Interviewer: The target is an HPr-rel-A system PqqD family peptide chaperone from Eubacteriales: MIYQKNKKMEYIQNDETSLAVFDPESGDTHFFDEVGIDILGALEEPCDLDMLLQKLCAIYEVSPDEILEDVEEFLQDTVAKRIVEVL

The starting nanobody, numbered sequentially along its chain, is: QVQLAETGGGLVQPGGARTLSCAASESIDRFIIMGWYRQAPGKPRELVAEILGSGRTNYGDSLKGRFTISRDNAANTVNLQMNNLAPEDTALYYCNAELYEGRRFRNYWGQGTQVTVSS

Folding the sequences together gives this model.
């Protein structure tokens, strides 16, 4: 699966640690912390799960196994909310 | 300011081989990913190959295993070996590097080197 941040959303960053994402179609707003900001930033360009894990591991100095479940849950949740698209 | 410089382009006959090299103004260990993209006239820019600091590689779908990306830490370059070149590989080839700094992903691009495969 290839993931990408949905460019149709409105991204409103209050500071370096807080991001609001507004869906103009549904009217919903979703909030993200530092980790969510990093994951969405890494998905600016199309990216599969393995490449996403490698980018995040370089940032946090952790192994892929340490973050795999959290990243998978993040993707599952954000795909369901249409914040992340599967290409 | 990161600077990337491509070398190795030129004219090549069909079936030929060529190695492109990308030199960076900073240590290539600083980038989370480096890679090669290409753009033919009237077409969008497309991924050719990319390599992470870990050594993991990813290739564009259209290359059919003919291209190999590698790092040379001693030379501070990322190289693209292109084999069995065909006219459809004619394009301007760009080096790209991605840096994560200050919680932002920043992309840097070279000026490009032309590879022309005669028809």
């Amino acid at each position: 699966m290839i993931y990408q941040k949905n460019k149709k959303m409105e991204y409103i960053q209050n500071d370096e640690t807080s991001l609001a994402v507004f869906d103009p179609e549904s009217g919903d707003t979703h909030f993200f912390d530092e980790v969510g900001i990093d994951i969405l930033g890494a998905l600016e360009e199309p990216c599969d799960l393995d490449m996403l894990l490698q980018k995040l591991c370089a940032i946090y100095e952790v192994s892929p196994d340490e973050i795999l479940e959290d990243v998978e849950e993040f993707l599952q949740d954000t795909v369901a909310k249409r914040i992340v698209e599967v290409l | 300011q990161v600077q990337l410089a491509e070398t190795g382009g030129g004219l090549v006959q069909p079936g030929g081989a060529r190695t492109l090299s990308c030199a960076a103004s900073e240590s290539i260990d600083r980038f989370i990913i480096m890679g090669w993209y290409r753009q033919a006239p009237g077409k969008p820019r497309e991924l050719v190959a990319e390599i992470l600091g870990s050594g993991r590689t990813n290739y564009g779908d259209s290359l059919k295993g003919r291209f190999t990306i590698s790092r040379d830490n001693a030379a501070n370059t990322v190289n693209l070996q292109m084999n069995n070149l065909a006219p459809e590989d004619t394009a301007l080839y760009y080096c790209n590097a991605e840096l994560y700094e200050g919680r932002r992903f920043r992309n840097y691009w070279g000026q490009g080197t032309q590879v022309t495969v005669s028809s």

Designer: All structures and binding outcomes here are computed predictions, and none is an assay measurement.

Interviewer: Take L52Q/R103F. The binder's Leu52, in CDR2, rests on target Met51 and Gln54, while its Arg103, in CDR3, touches target Glu34 and forms a salt bridge with Asp38. Does this design gain or lose affinity?

Designer: It loses predicted affinity, and no reliable pose emerges. Removing either the greasy contact or the charge pair could be responsible.

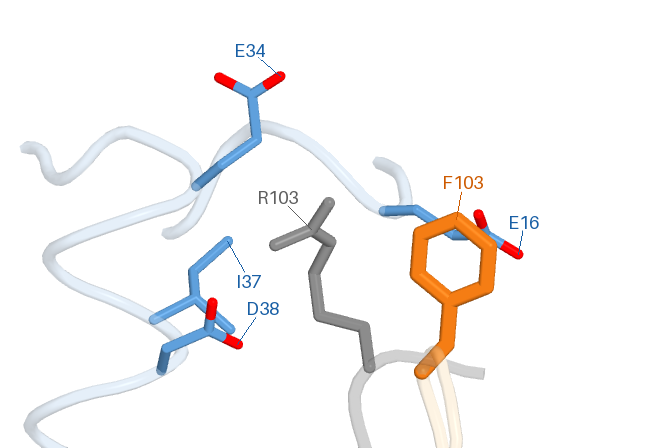
R103F overlaid on the earlier pose near target Glu34 and Asp38, with the old side chain gray, the new one orange and target residues blue. In every panel, a dashed line is a polar contact in that particular model; the text counts only contacts that most of the models share.

Interviewer: R103N/F105T changes that arginine along with CDR3's Phe105, which lies against target Gly41, Ala42 and Ile59. Will the binder engage more strongly?

Designer: No, less strongly, by prediction, and its placement is uncertain. Asparagine has no charge, and threonine probably covers too little of that nonpolar patch.

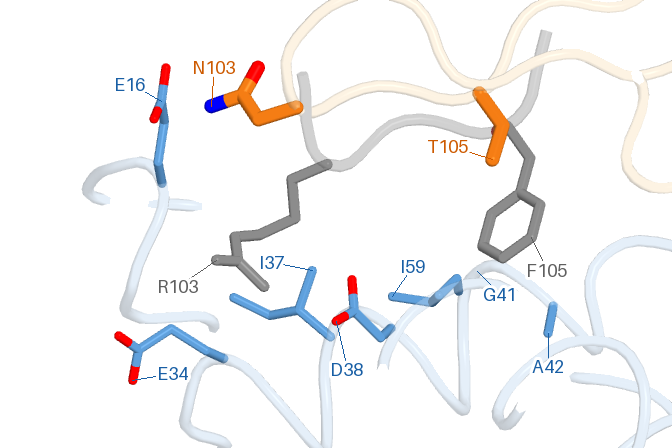
R103N/F105T overlaid on the earlier pose near target Asp38, Gly41, Ala42 and Ile59.

Interviewer: The binder's Arg104, in CDR3, has no lasting contact with the target. Is binding enhanced by R104K?

Designer: No, predicted binding is essentially unaltered. Lysine keeps the charge and also stays clear. Binder Arg103 gains a hydrogen bond to the target's Glu16 backbone, while binder Arg56 stops packing against target Asp50. The starting design stays.

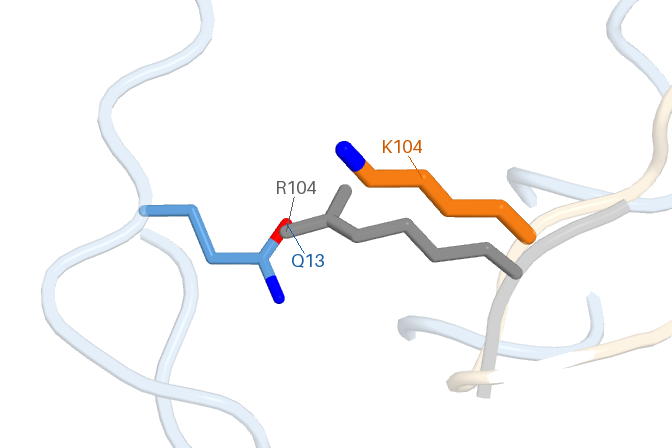
R104K near target Gln13.

Interviewer: Imagine changing only the leucine that rests on target Met51 and Gln54, with L52M. How would affinity compare?

Designer: Predicted affinity is comparable, so leucine stays. Methionine keeps both contacts and reaches target Lys55, suggesting that another sizeable hydrophobic side chain can do the job.

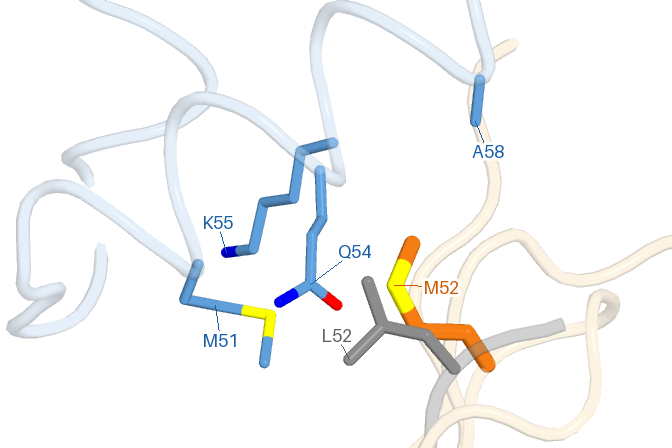
L52M beside target Met51, Gln54 and Lys55.

Interviewer: Y100M/R103Q replaces the salt-bridging arginine and CDR3's Tyr100, which hydrogen-bonds to target Asp38 and contacts Ile59. Is affinity gained or lost?

Designer: It is lost in the prediction, with no dependable pose. Giving up two polar links to Asp38 at once may be the reason.

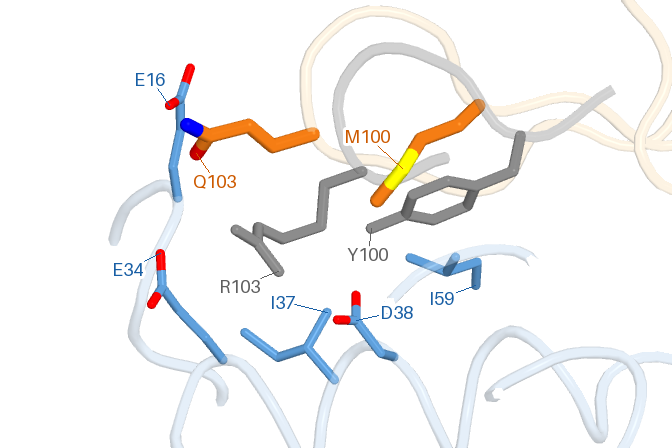
Y100M/R103Q near target Glu34, Asp38 and Ile59.

Interviewer: In CDR2, Arg56 touches target Gln54 and pairs with Asp50, while Arg103 pairs with target Asp38. Will R56Q/R103H let the binder engage more strongly?

Designer: Yes, more strongly, as modelled, making this the best design so far. Binder Gln56 keeps only the Gln54 contact, and binder Ile32 leaves target Lys55. His103 hydrogen-bonds to target Asp38 and sits against Glu16 and Glu34. A compact, polar ring may suit this acidic patch, though either replacement could supply the gain. Neither salt bridge appears essential.

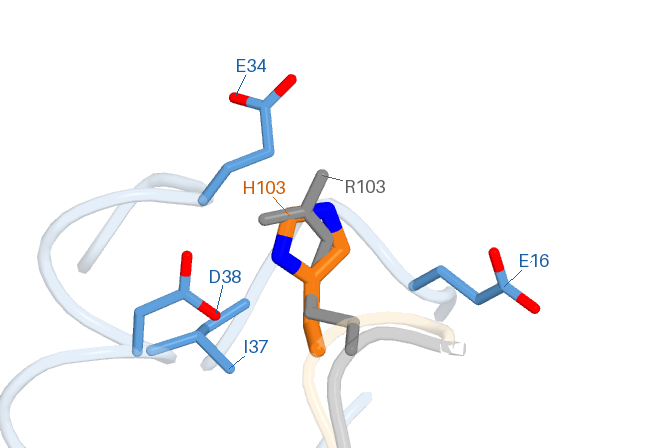
R103H among target Glu16, Glu34 and Asp38.

Interviewer: From there, H103L/F105W replaces that histidine and Phe105, which now touches target Asp38 as well as Gly41, Ala42 and Ile59. Is binding enhanced?

Designer: No, predicted binding is greatly diminished. Leu103 touches only target Glu16. Trp105 hydrogen-bonds to the target's Asp38 backbone and reaches Lys55, and the binder's framework picks up contacts with target Glu45. These apparently cannot offset the lost histidine bond, the bulkier ring, or both.

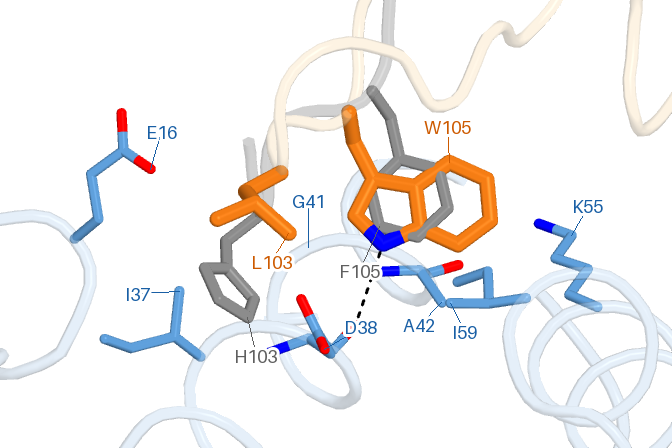
H103L/F105W near target Glu16, Asp38, Gly41, Ala42 and Ile59.

Interviewer: In CDR2, Glu50 grazes target Met51, and Asn58 grazes Met51 and Gln54. How would a version with E50Y/N58I compare?

Designer: It has lower predicted affinity than the best design so far. Tyr50 settles against Met51, but Ile58 makes no lasting contact, and binder Ile33 loses target Lys55. The added hydrophobic bulk may disturb the neighboring fit.

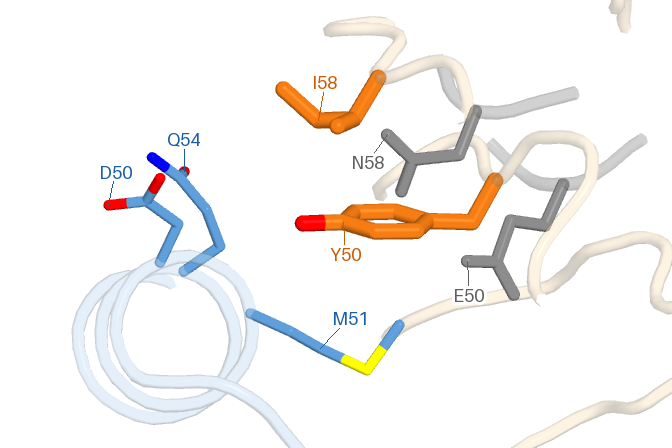
E50Y/N58I near target Asp50, Met51 and Gln54.

Interviewer: F105Y adds just a hydroxyl to the ring lying on target Asp38, Gly41, Ala42 and Ile59. Does it gain or lose affinity?

Designer: It loses a great deal of predicted affinity, and no reliable pose is found. The site may lack room for the hydroxyl, or bury it without a hydrogen-bond partner.

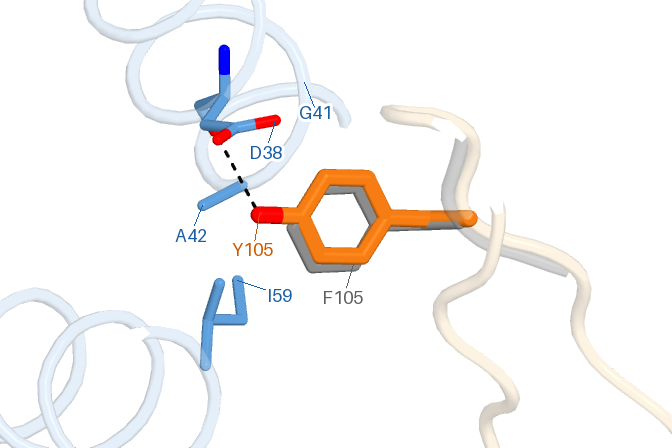
F105Y beside target Asp38, Gly41, Ala42 and Ile59.

Interviewer: Binder Asn58 only brushes target Met51 and Gln54. Will N58P make the binder engage more strongly?

Designer: No, it is expected to engage less strongly. Proline sits against Met51 but loses Gln54. It also removes the side-chain amide and constrains the backbone, either of which could matter.

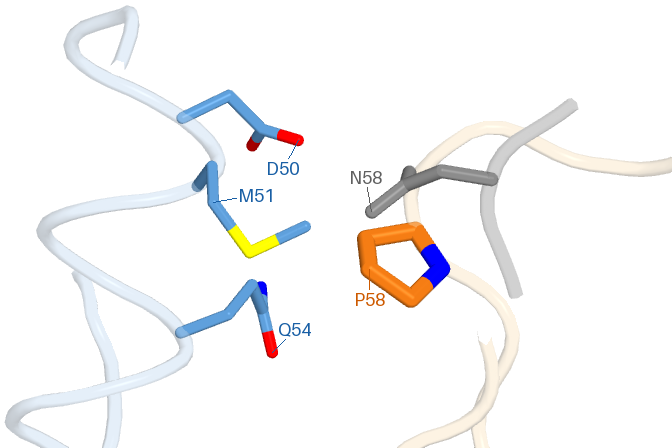
N58P near target Met51 and Gln54, with the old binder overlaid on the new pose.

Interviewer: CDR1's Ile33 now leans on target Lys55. Is binding enhanced by I33K?

Designer: No, it is diminished in the model. The new lysine leaves Lys55 and just skims target Met51, although binder Ile32 takes up Lys55 and binder Gln56 hydrogen-bonds to target Gln54. Repulsion between the two lysines is a plausible cause.

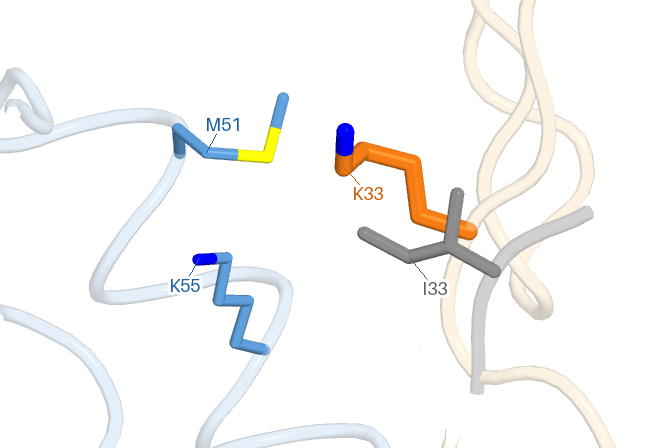
I33K near target Met51 and Lys55.

Interviewer: Imagine G102S/F105I. CDR3's Gly102 grazes target Glu16, and Phe105 spans target Asp38, Gly41, Ala42 and Ile59. How would affinity compare?

Designer: Computed affinity is lower. Ser102 sits against Glu16, but Ile105 retains only Gly41 and Ala42, and new contacts elsewhere do not compensate. Isoleucine probably cannot span the patch as a flat ring does, though losing glycine's flexibility could contribute.

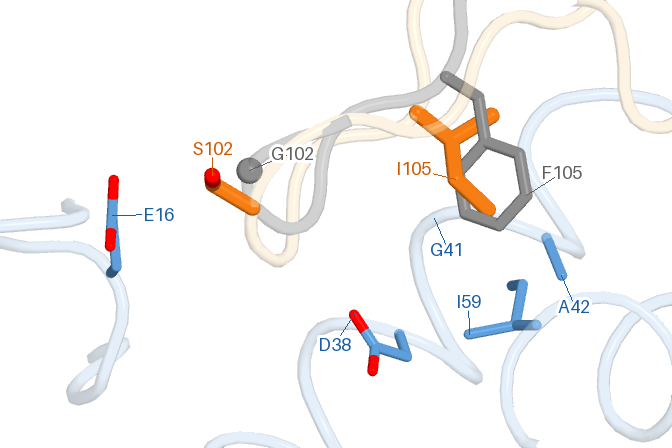
G102S/F105I near target Glu16, Gly41, Ala42 and Ile59.

Interviewer: N58T puts another polar residue where asparagine brushes target Met51 and Gln54. Is affinity gained or lost?

Designer: Predicted affinity is lost. Threonine only grazes Met51, and binder Ile33 comes off target Lys55. Isoleucine here came with the same loss, so branching near the backbone may fit poorly.

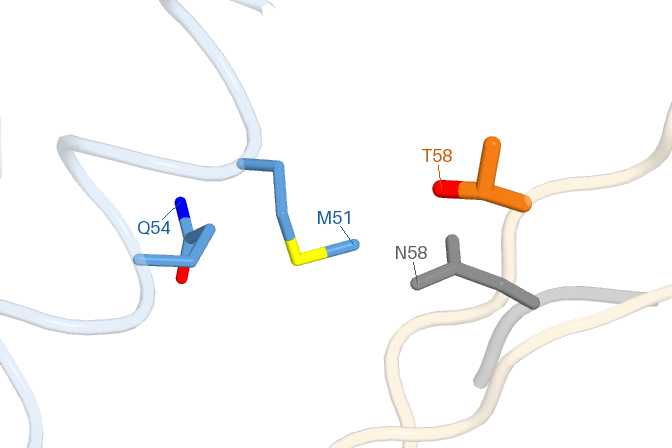
N58T near target Met51 and Gln54.

Interviewer: Binder Leu52 now rests on target Gln54, and Tyr100 touches target Ile59 and hydrogen-bonds to Asp38. Will L52A/Y100F engage more strongly?

Designer: No, far less strongly, by prediction. Ala52 still meets Gln54, and Phe100 keeps its packing but cannot make the hydrogen bond. The missing hydroxyl or the smaller residue at 52 could explain it, and this design cannot separate them.

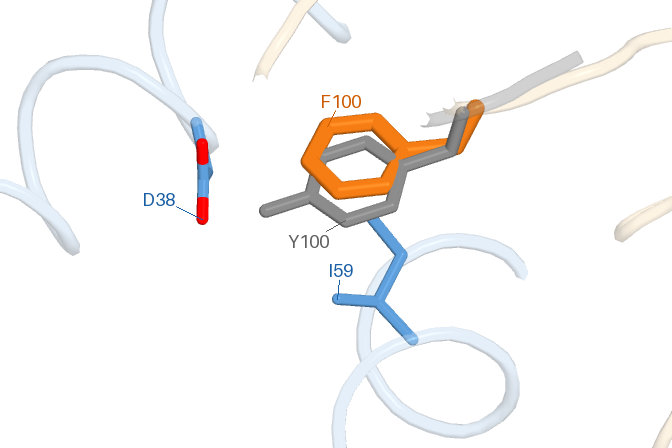
Y100F beside target Asp38 and Ile59.

Interviewer: N58S/Y100L changes the asparagine near target Met51 and Gln54, and the tyrosine on target Asp38 and Ile59. Is binding enhanced?

Designer: No, modelled binding is essentially unaltered, so neither is kept. The pose shifts. Ser58 hydrogen-bonds to target Asp48, Leu100 lies on target Ala58 and Ile59, and the framework meets target Pro46, while binder Gln56 and His103 shed contacts. The new arrangement seems to make up for the tyrosine's lost bond.

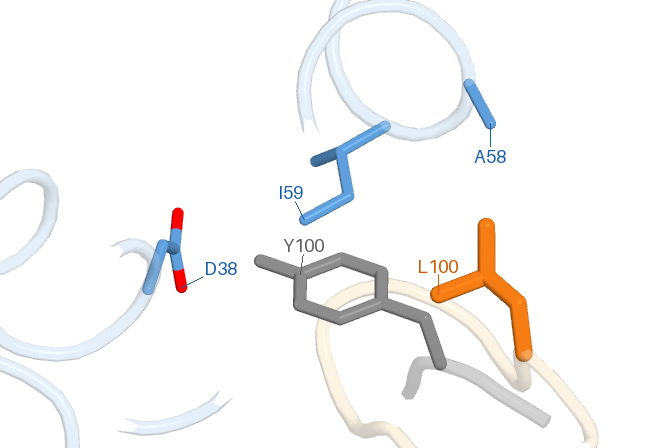
Y100L near target Asp38, Ala58 and Ile59.

Interviewer: Picture L52R/F105L, replacing the leucine on target Gln54 and the ring on target Asp38, Gly41, Ala42 and Ile59. How would affinity compare?

Designer: Predicted affinity is much lower, with no trustworthy pose. Arginine would bring positive charge near target Lys55, and leucine may fill the ring's site poorly.

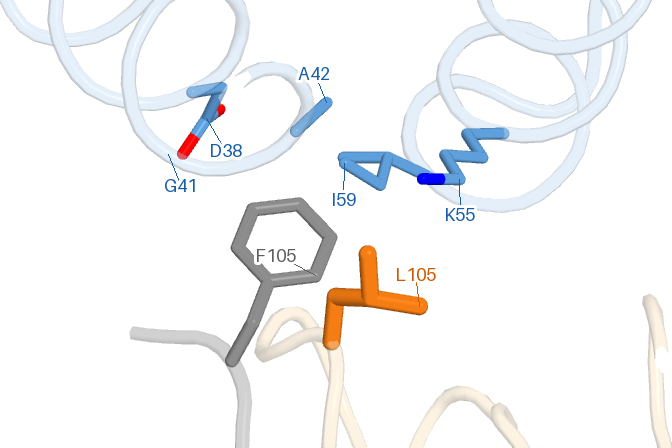
F105L near target Asp38, Gly41, Ala42 and Ile59.

Interviewer: Neither Thr57 in CDR2 nor Arg104 in CDR3 keeps contact with the target. Does T57I/R104K gain or lose affinity?

Designer: It gains predicted affinity and becomes the best design so far. Neither new residue holds contact either, so the interface does not explain it. R104K alone was neutral in the starting design, which hints at Ile57, perhaps acting through loop shape.

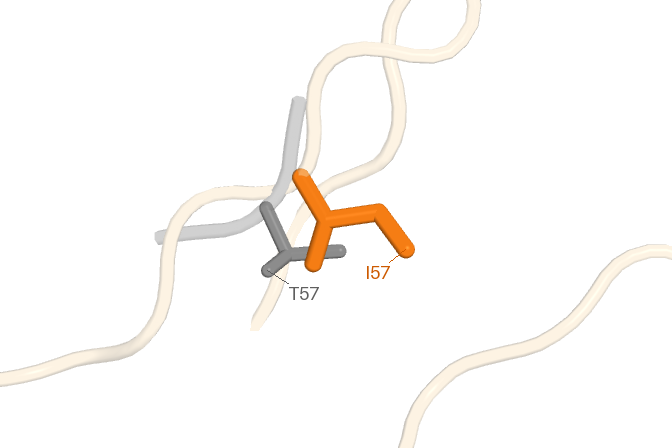
T57I, with no target residue close enough to be drawn.

Interviewer: CDR2's Gly53 also makes no stable contact. Will adding G53S let the binder engage more strongly?

Designer: Yes, more strongly, the prediction says, so this is now the best design so far. Serine just brushes target Ala58. So light a contact explains little, but replacing glycine may steady the loop.

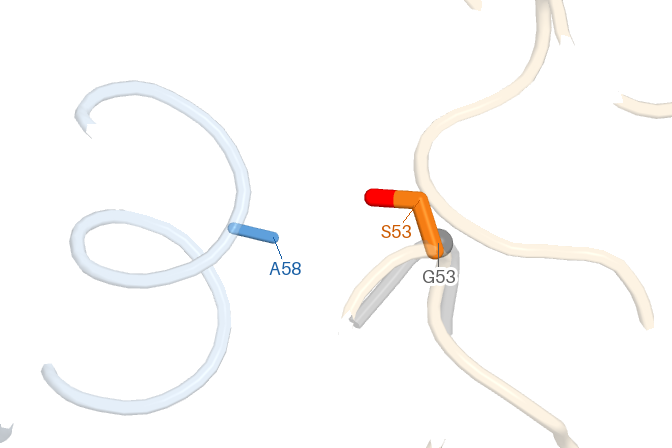
G53S near target Ala58.

Interviewer: Next door, binder Leu52 still rests on target Gln54. Is binding enhanced by L52A alone?

Designer: No, predicted binding is sharply diminished. Alanine hardly reaches Gln54, and binder Asn58 loses a hydrogen bond it now makes to that residue, despite added contacts from binder Ile32 and Glu50. Leucine's bulk probably supports this whole corner, so L52A might account for the earlier L52A/Y100F loss too.

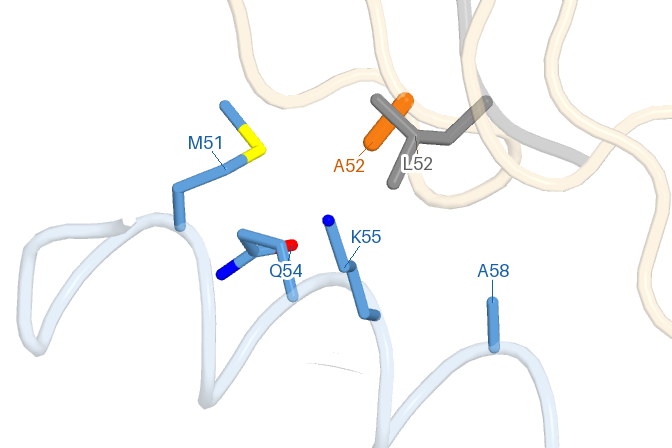
L52A near target Met51, Gln54, Lys55 and Ala58.

Interviewer: Which design is best overall?

Designer: The one carrying G53S/R56Q/T57I/R103H/R104K. It is predicted to bind far better than the start, with a confidently modelled interface: QVQLAETGGGLVQPGGARTLSCAASESIDRFIIMGWYRQAPGKPRELVAEILSSGQINYGDSLKGRFTISRDNAANTVNLQMNNLAPEDTALYYCNAELYEGHKFRNYWGQGTQVTVSS

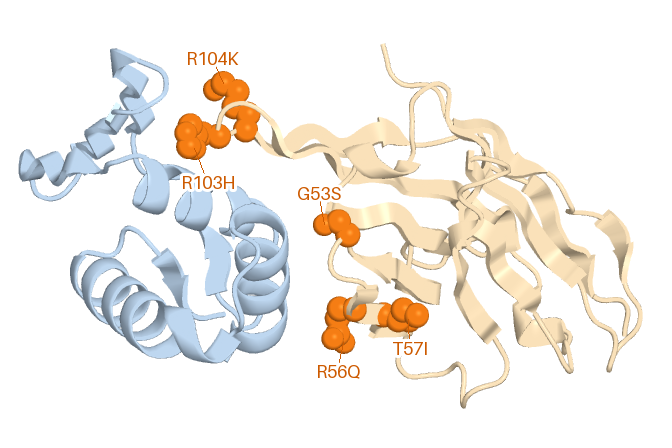
The final complex, with the target pale blue, the binder pale orange and side chains that differ from the start as orange spheres.

Interviewer: What does this target want from a binder?

Designer: The predictions favor a CDR3 built around target Asp38 and the nonpolar patch of Gly41, Ala42 and Ile59. Binder Phe105 covers that patch, and every design replacing it fares worse, though only tyrosine is tried alone. Binder His103 and Tyr100 both hydrogen-bond to Asp38, although leucine at 100 is tolerated alongside Ser58 in a shifted pose.

At target Lys55, they favor hydrophobic Ile33 and a salt bridge from binder Glu98, which is never varied. At target Gln54, they favor a sizeable hydrophobic residue at binder position 52, flanked by the amides of Gln56 and Asn58. Ser53 helps from the edge, and Ile57 may help indirectly.

They disfavor shrinking Leu52, putting lysine at 33, placing proline or a branched residue like threonine at 58, and adding even a hydroxyl to Phe105.